The target is a PqqD family protein.

Target sequence: MLAMKIEISDEVLFQEVSGETVLLDLASEQYFGLDAVGTRVWQLLGAGASAEAVVETLLEEYEVEREQLAADIDELLGRLAEAGLIRIVDEAGD

Starting binder sequence: NPPEDAYSLKLYLEPPDAEGLTPEEEAFYRRNEAVREKLARAARLIERAARKIARERGLDRRGYRRLIRELKEEAKGMDLEEYLRDFLQ

Folding the sequences together gives this model.
């Protein structure tokens, strides 16, 4: 049984301000930012939510089509991983 | 500006000193300058404490990363600068 998990980097400092998030990656010394929706995603990931759980939760919180939200979240997660802010854990080389 | 509850997903992945920032990206980083400076100070304090402890205990890279996580967790209920002062003195 394989589990795919999303983990926030140990070396990222972040602070929420007025519903947005400022992040500082200690490894790269670069800053990043998230708007209100991105901040909500970040909170859910920090609480251990799967990508599916993030989509389901945000569908309840925002007026948006499921297909559009799923695509946006997939893109966001990919961009966060490329930046080193999260890690997608995959145990198998499958 | 969209309403706060309207759906709009924006990720500002470009660093604040990057060329070609959009006006929105520039505005985001400008309005959050104080927060960025607070994070920079926190980063310096955490790294100084972690390096000192890592040297004293001979930690490897994995141990260092775990120490960073622990320092972040122990400080979240307190003023970070005050909490870390003992490690830096």
């Amino acid at each position: 049984m394989l589990a795919m998990k999303i983990e926030i980097s140990d070396e990222v400092l972040f602070q929420e301000v007025s519903g947005e998030t400022v992040l500082l990656d200690l490894a790269s010394e670069q800053y990043f930012g998230l708007d209100a929706v991105g901040t909500r995603v970040w909170q859910l990931l920090g609480a251990g939510a799967s990508a599916e759980a993030v989509v389901e939760t945000l569908l309840e919180e925002y007026e948006v089509e499921r297909e559009q939200l799923a695509a946006d979240i997939d893109e966001l997660l990919g961009r966060l991983a490329e930046a080193g802010l999260i890690r997608i854990v995959d145990e198998a080389g499958d | 500006n969209p309403p706060e509850d309207a759906y709009s997903l924006k990720l500002y992945l470009e660093p604040p000193d990057a060329e070609g920032l959009t006006p929105e990206e520039e505005a985001f980083y400008r309005r959050n300058e104080a927060v960025r400076e607070k994070l920079a100070r926190a980063a310096r304090l955490i790294e100084r404490a972690a390096r000192k402890i890592a040297r004293e205990r001979g930690l490897d890279r994995r141990g260092y990363r775990r120490l960073i996580r622990e320092l972040k967790e122990e400080a979240k209920g307190m003023d970070l600068e005050e909490y870390l002062r003992d490690f830096l003195q």

All structures and outcomes here are computed predictions, and none comes from a binding measurement.

## Design 1: L11Q+E14K+L39K

With L11Q+E14K+L39K, the binder is far less likely to bind than the starting design, by the model. In the starting binder, strand residue L11 rests against target L34, L76 and L80, while E14 only grazes target Y31. L39, in the first helix, covers target L13, F14, V22 and L24. The variant cannot be placed reliably on the target. Putting polar or charged groups into two hydrophobic patches is a plausible cause, though the edits cannot be judged separately. The starting design is kept.

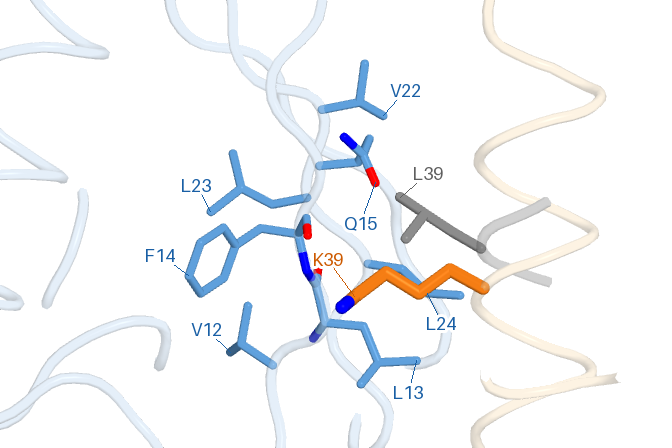
L39K, with the variant laid onto the earlier pose near target L13, F14, V22 and L24; the old side chain is gray, the new one orange and target residues blue. These views use one predicted model apiece and draw its polar contacts as dashes; the text counts only contacts that most of the models share.

## Design 2: P16F+K38Q+A43V

P16F+K38Q+A43V is predicted to destabilize the complex. The binder's new F16, in a loop, reaches target Q30. In the first helix, V43 meets target L24 and L26 more fully than alanine did, and Q38 stays as marginal to target Q15 as lysine was. However, binder L11 loses target L76, and binder R36 loses its hydrogen bond to the target Y31 backbone. The larger side chains may shift the fit, and all three edits are dropped.

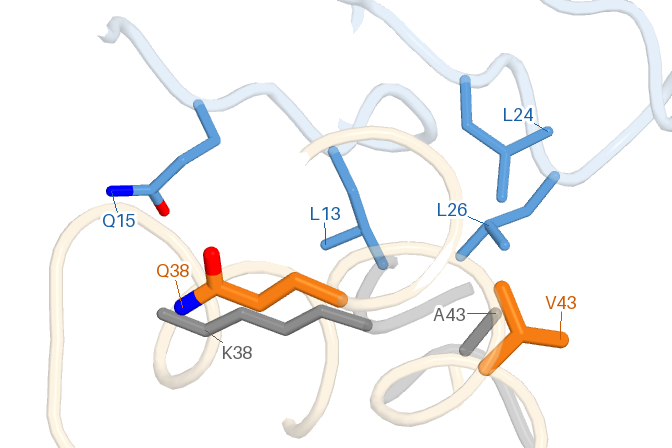
A43V and K38Q with target L13, Q15, L24 and L26.

## Design 3: E14L

E14L makes the binder more likely to bind, by the model. The glutamate on the binder's strand hardly reached target Y31. Leucine lies against target Y31 and F32, and its backbone hydrogen-bonds to Q30 and to the Y31 backbone. Binder L11 also gains contact with target F32 and a backbone hydrogen bond to R79. A nonpolar side chain probably suits this aromatic surface and helps the binder's strand pair with the target's over a longer stretch. This becomes the best design so far.

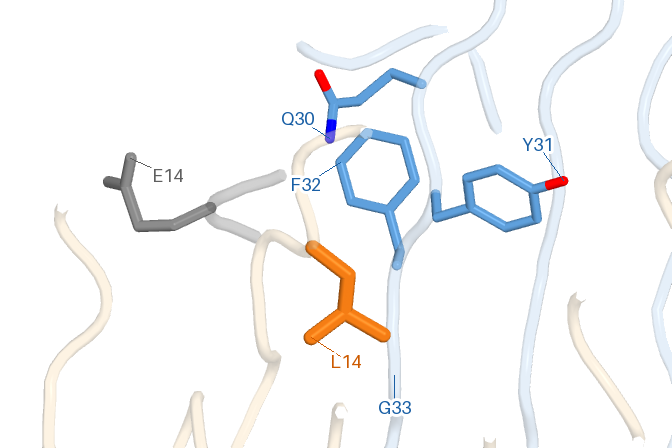
E14L, with the old binder laid onto the new pose beside target Q30, Y31, F32 and G33.

## Design 4: V35L

V35L is predicted to destabilize the complex relative to the best design so far. Leucine in the binder's first helix touches the same target residues as valine did: Q15, V17 and V22. Elsewhere, binder L13 and L14 lose their links to target Q30, and binder Y7 leaves target Y62. The extra bulk finds no new partner and may push the binder slightly out of position, so valine stays.

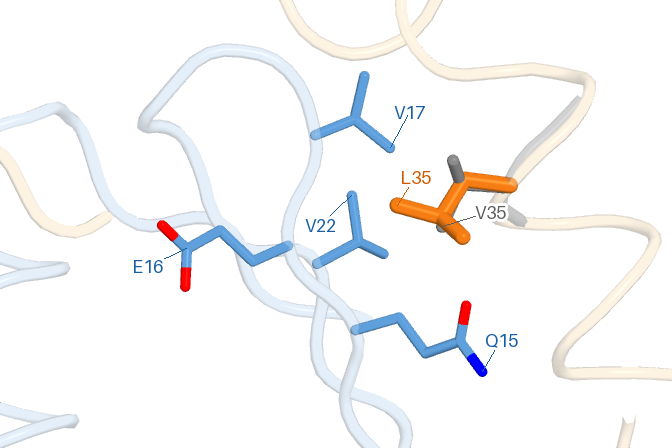
V35L with target Q15, V17 and V22.

## Design 5: I46V

I46V leaves the predicted stability of the complex about the same. Isoleucine in the binder's first helix leans on target L13, whereas valine, one carbon smaller, only brushes target L26. Binder Y64 meanwhile picks up target E11. The contact with L13 appears dispensable here, but giving it up brings no advantage, and I46 is retained.

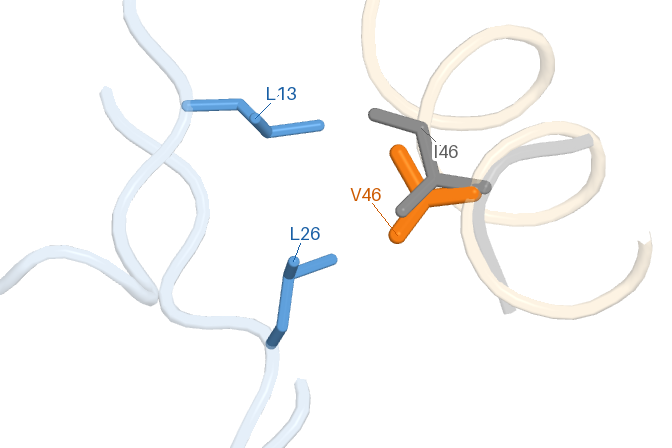
I46V with target L13 and L26.

## Design 6: L13F

With L13F, the binder is about as likely to bind as before, by the model. Both leucine and phenylalanine at this strand position lie against target Q30 and F32. The site seems to have room for either hydrophobic shape without favoring the ring. The edit is not carried forward.

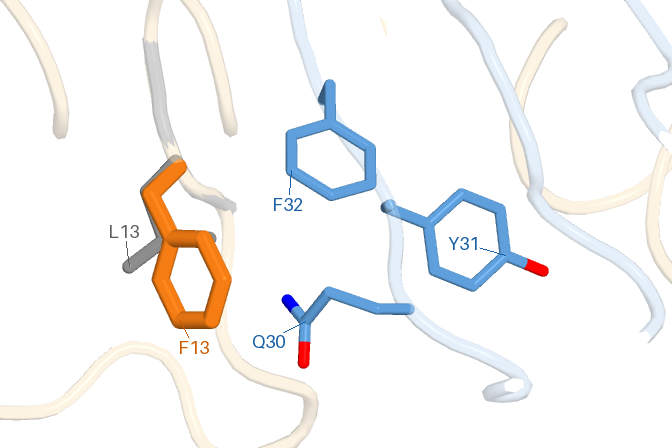
L13F with target Q30, Y31 and F32.

## Design 7: L11I+R31Y+N32T

L11I+R31Y+N32T has little predicted effect on stability. On the binder's strand, I11 keeps target L34, L76 and R79 but gives up F32, L80 and the backbone hydrogen bond to R79. In the first helix, Y31 trades arginine's salt bridge with target E20 for a hydrogen bond, and it also touches target V17 and bonds to its backbone. Binder T32 meets target V22 as asparagine did. Gains and losses may cancel, and the best design so far is unchanged.

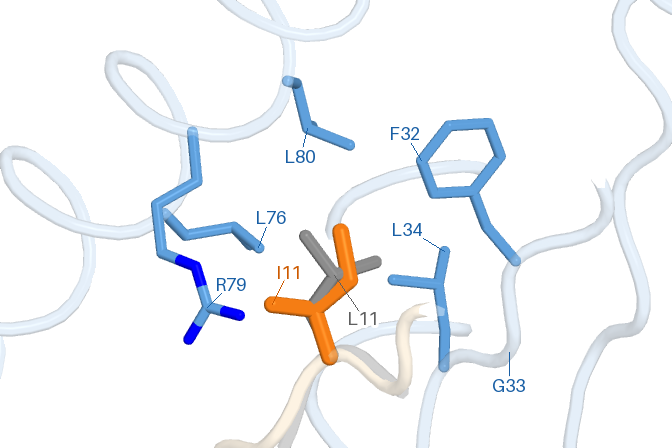
L11I with target F32, L34, L76, R79 and L80.

## Design 8: Y12N+L14N+L39D

Y12N+L14N+L39D is predicted to destabilize the complex severely. Binder Y12 and L14 had paired with the target strand at G33 and Y31, and binder L39 had covered a largely hydrophobic patch. The model now finds no dependable bound arrangement. Asparagine is a poor strand former, and burying aspartate among target leucines would be costly, so any of the edits could contribute. This design is set aside.

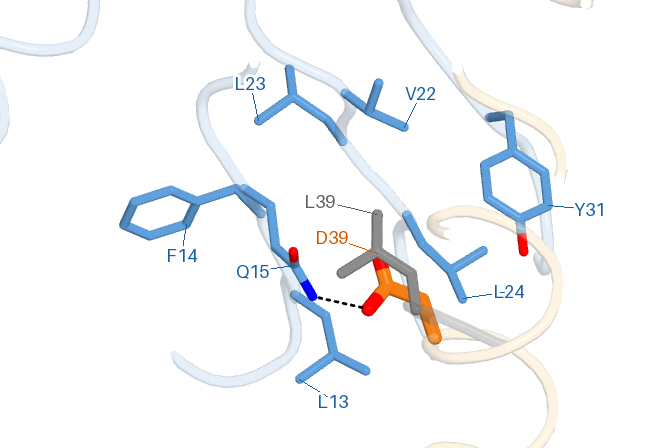
L39D with target L13, F14, V22, L23 and L24.

## Design 9: K10H+F28S+I46Y

The design carrying K10H+F28S+I46Y is much less likely to bind, by the model. In the loop before the binder's strand, H10 keeps a hydrogen bond to target D35 but loses lysine's backbone pairing and close contact with it. F28, in the first helix, had spanned target E20, V22 and G33, while serine scarcely reaches E20. Binder Y46 still meets target L13. Weaker strand pairing and the missing ring are both reasonable suspects, and none of the edits is kept.

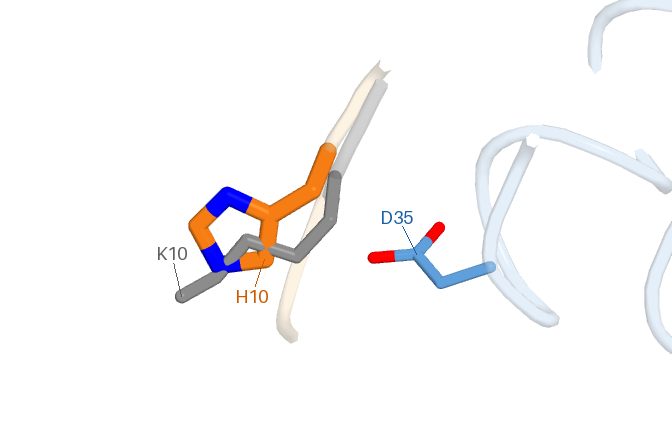
K10H with target D35.

## Design 10: A42Q

A42Q is predicted to stabilize the complex. Both alanine and glutamine at this position in the binder's first helix make only glancing contact with target L13. Binder Y7 and L13 even lose their contacts with target Y62 and Q30, respectively, so the contacts do not explain the gain. A42Q joins E14L in the best design so far.

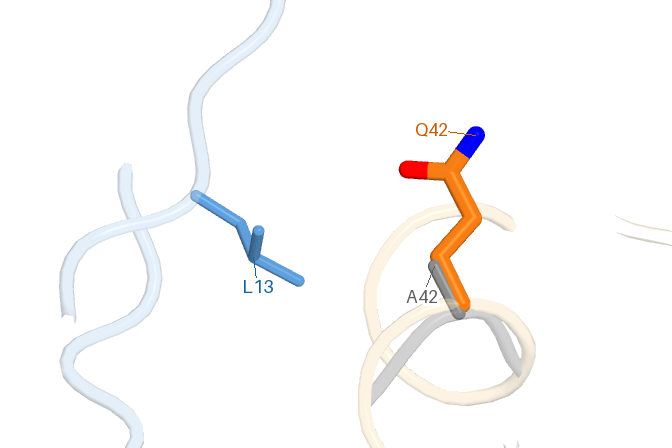
A42Q with target L13.

## Design 11: L9V+A34P+V35P

Adding L9V+A34P+V35P yields a binder that is more likely to bind, by the model. In the binder's loop, V9 retains leucine's contacts with target V37, D72 and L76, though not its backbone hydrogen bond to D35. In the first helix, position 34 still has no lasting target partner, and P35 keeps target V17 and V22 while releasing Q15. Binder K38 now reaches target Q15, and binder N32 hydrogen-bonds to target E20, although a few contacts elsewhere disappear.

Prolines usually disrupt helices, but here they may reshape the backbone in a useful way. No edit can take the credit alone, and all three are carried forward.

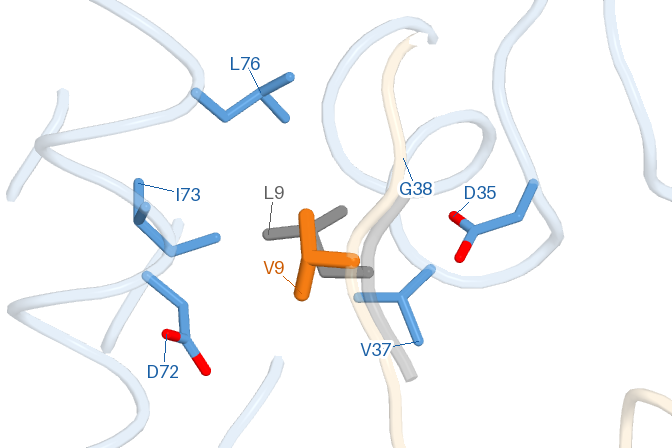
L9V with target V37, D72 and L76.

## Design 12: R61E

R61E lowers the likelihood of binding, by the model. Arginine in the binder's second helix formed a salt bridge with target E11, and glutamate makes no persistent contact. Binder R65 takes over the bridge, but binder Y64 loses its hold on E11. A negative charge probably fits poorly near this acidic target loop, and R61 remains.

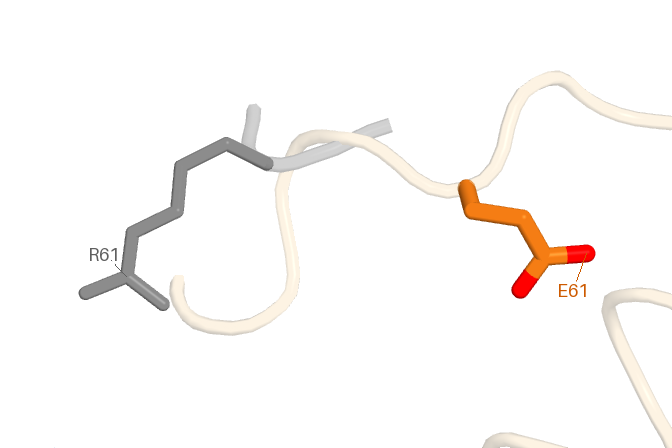
R61E, with the old binder laid onto the new pose and no target residue close enough to be drawn.

## Design 13: Y64F

Y64F is predicted to destabilize the complex. Tyrosine in the binder's second helix sits against target E11, which phenylalanine only skims. The two differ by just a hydroxyl group, so that polar tip may help hold the ring beside the glutamate, although no hydrogen bond between them is seen. Tyrosine is kept.

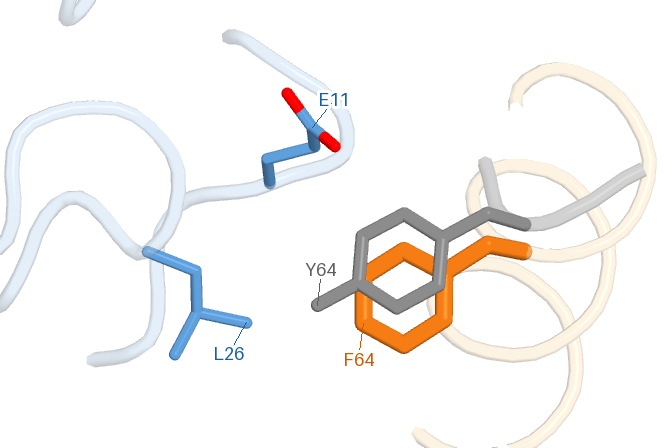
Y64F with target E11 and L26.

## Design 14: D86S

After D86S, the predicted likelihood of binding is essentially unchanged. Position 86 lies in the binder's third helix, and neither aspartate nor serine engages the target consistently. This charge seems to matter little to the interface, and the edit is not adopted.

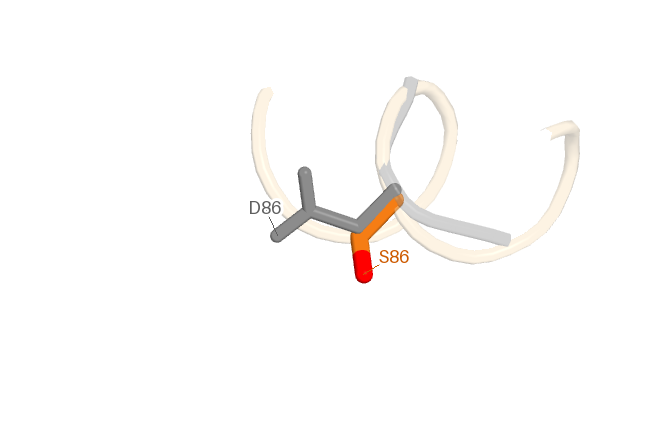
D86S, with no target residue close enough to be drawn.

## Design 15: Y12L

The Y12L binder is less likely to bind, by the model. Leucine preserves both the strand's backbone hydrogen bond and its close contact with target G33, so the contacts do not account for the decline. Aromatic rings often lie well over a glycine in a neighboring strand, which may be tyrosine's advantage. Y12 stays in place.

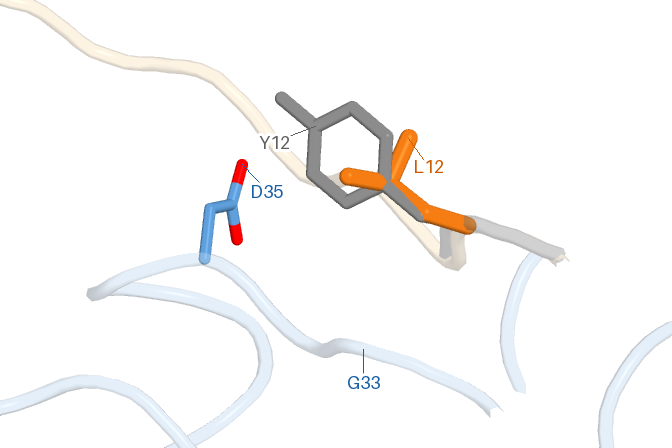
Y12L with target G33 and D35.

## Design 16: I46L+K76E+L84A

For I46L+K76E+L84A, the prediction is a strongly destabilized complex. Binder L46 keeps target L13 but loses L26. Binder positions 76, in a loop, and 84, in the third helix, have no regular target contact before or after. Even so, binder R61, Y64 and I68 all lose target E11. The edits may disturb the binder's own fold and displace its second helix, but which is responsible is unknown. All three are discarded.

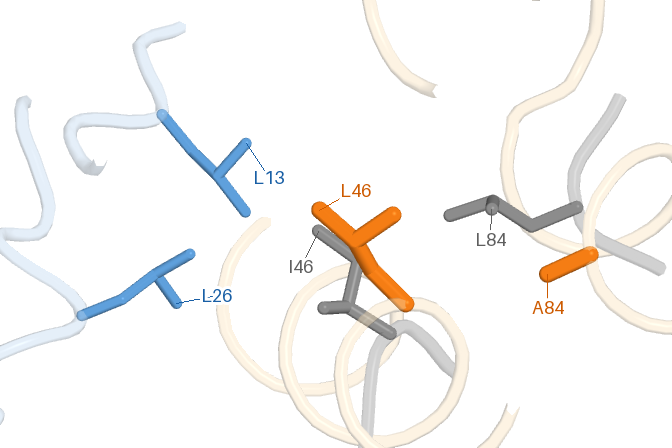
I46L and L84A with target L13 and L26.

## Design 17: Y64A

Y64A is predicted to make the complex less stable. Alanine in the binder's second helix cannot reach target E11 as tyrosine did. Binder R61 loses its salt bridge with E11 as R65 gains one, and binder I68 parts from target E11 and L26. Together with Y64F, this suggests that the site prefers the whole tyrosine, hydroxyl included, and Y64 is retained.

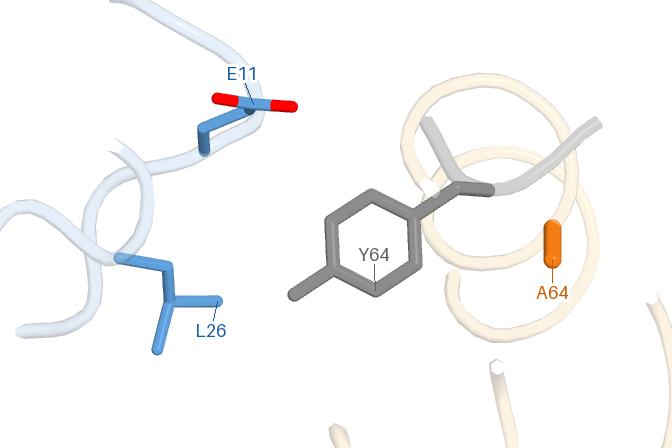
Y64A with target E11 and L26.

## What the target favors

The best design overall is design 11, which carries L9V+E14L+A34P+V35P+A42Q. By the model, it is far more likely to bind than the starting design, and its interface is predicted with confidence.

Final binder sequence: NPPEDAYSVKLYLLPPDAEGLTPEEEAFYRRNEPPREKLARQARLIERAARKIARERGLDRRGYRRLIRELKEEAKGMDLEEYLRDFLQ

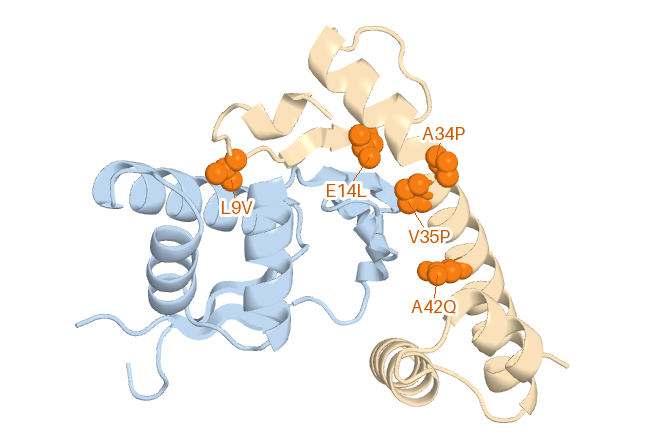
The whole final complex, with the target pale blue, the binder pale orange and the side chains that differ from the start shown as orange spheres.

The predictions favor a binder whose residues 10 to 14 run alongside target Q30 to D35 and pair with that stretch through the backbone. Hydrophobic side chains suit binder positions 9 and 11, which face the target's helices. Leucine or phenylalanine serves at 13, tyrosine is preferred to leucine at 12, and leucine is preferred to glutamate at 14, against target Y31 and F32.

The binder's first helix covers the target's sheet, with F28 near target G33 and L39 on the patch around target L13, F14, V22 and L24. Compact valine or proline fits binder position 35, and isoleucine or valine fits 46. Glutamine is favored over alanine at 42, for reasons that remain unclear. The acidic target residues D10 and E11 are met by the binder's second helix, where the predictions favor arginine at 61 and tyrosine at 64, with R69 and K72 adding polar contacts.

The predictions argue against extra bulk at binder position 35, a negative charge at 61 and any trimming of Y64. They also caution against polar replacements at 11, 12, 14, 28 and 39, although those were tested only alongside other edits.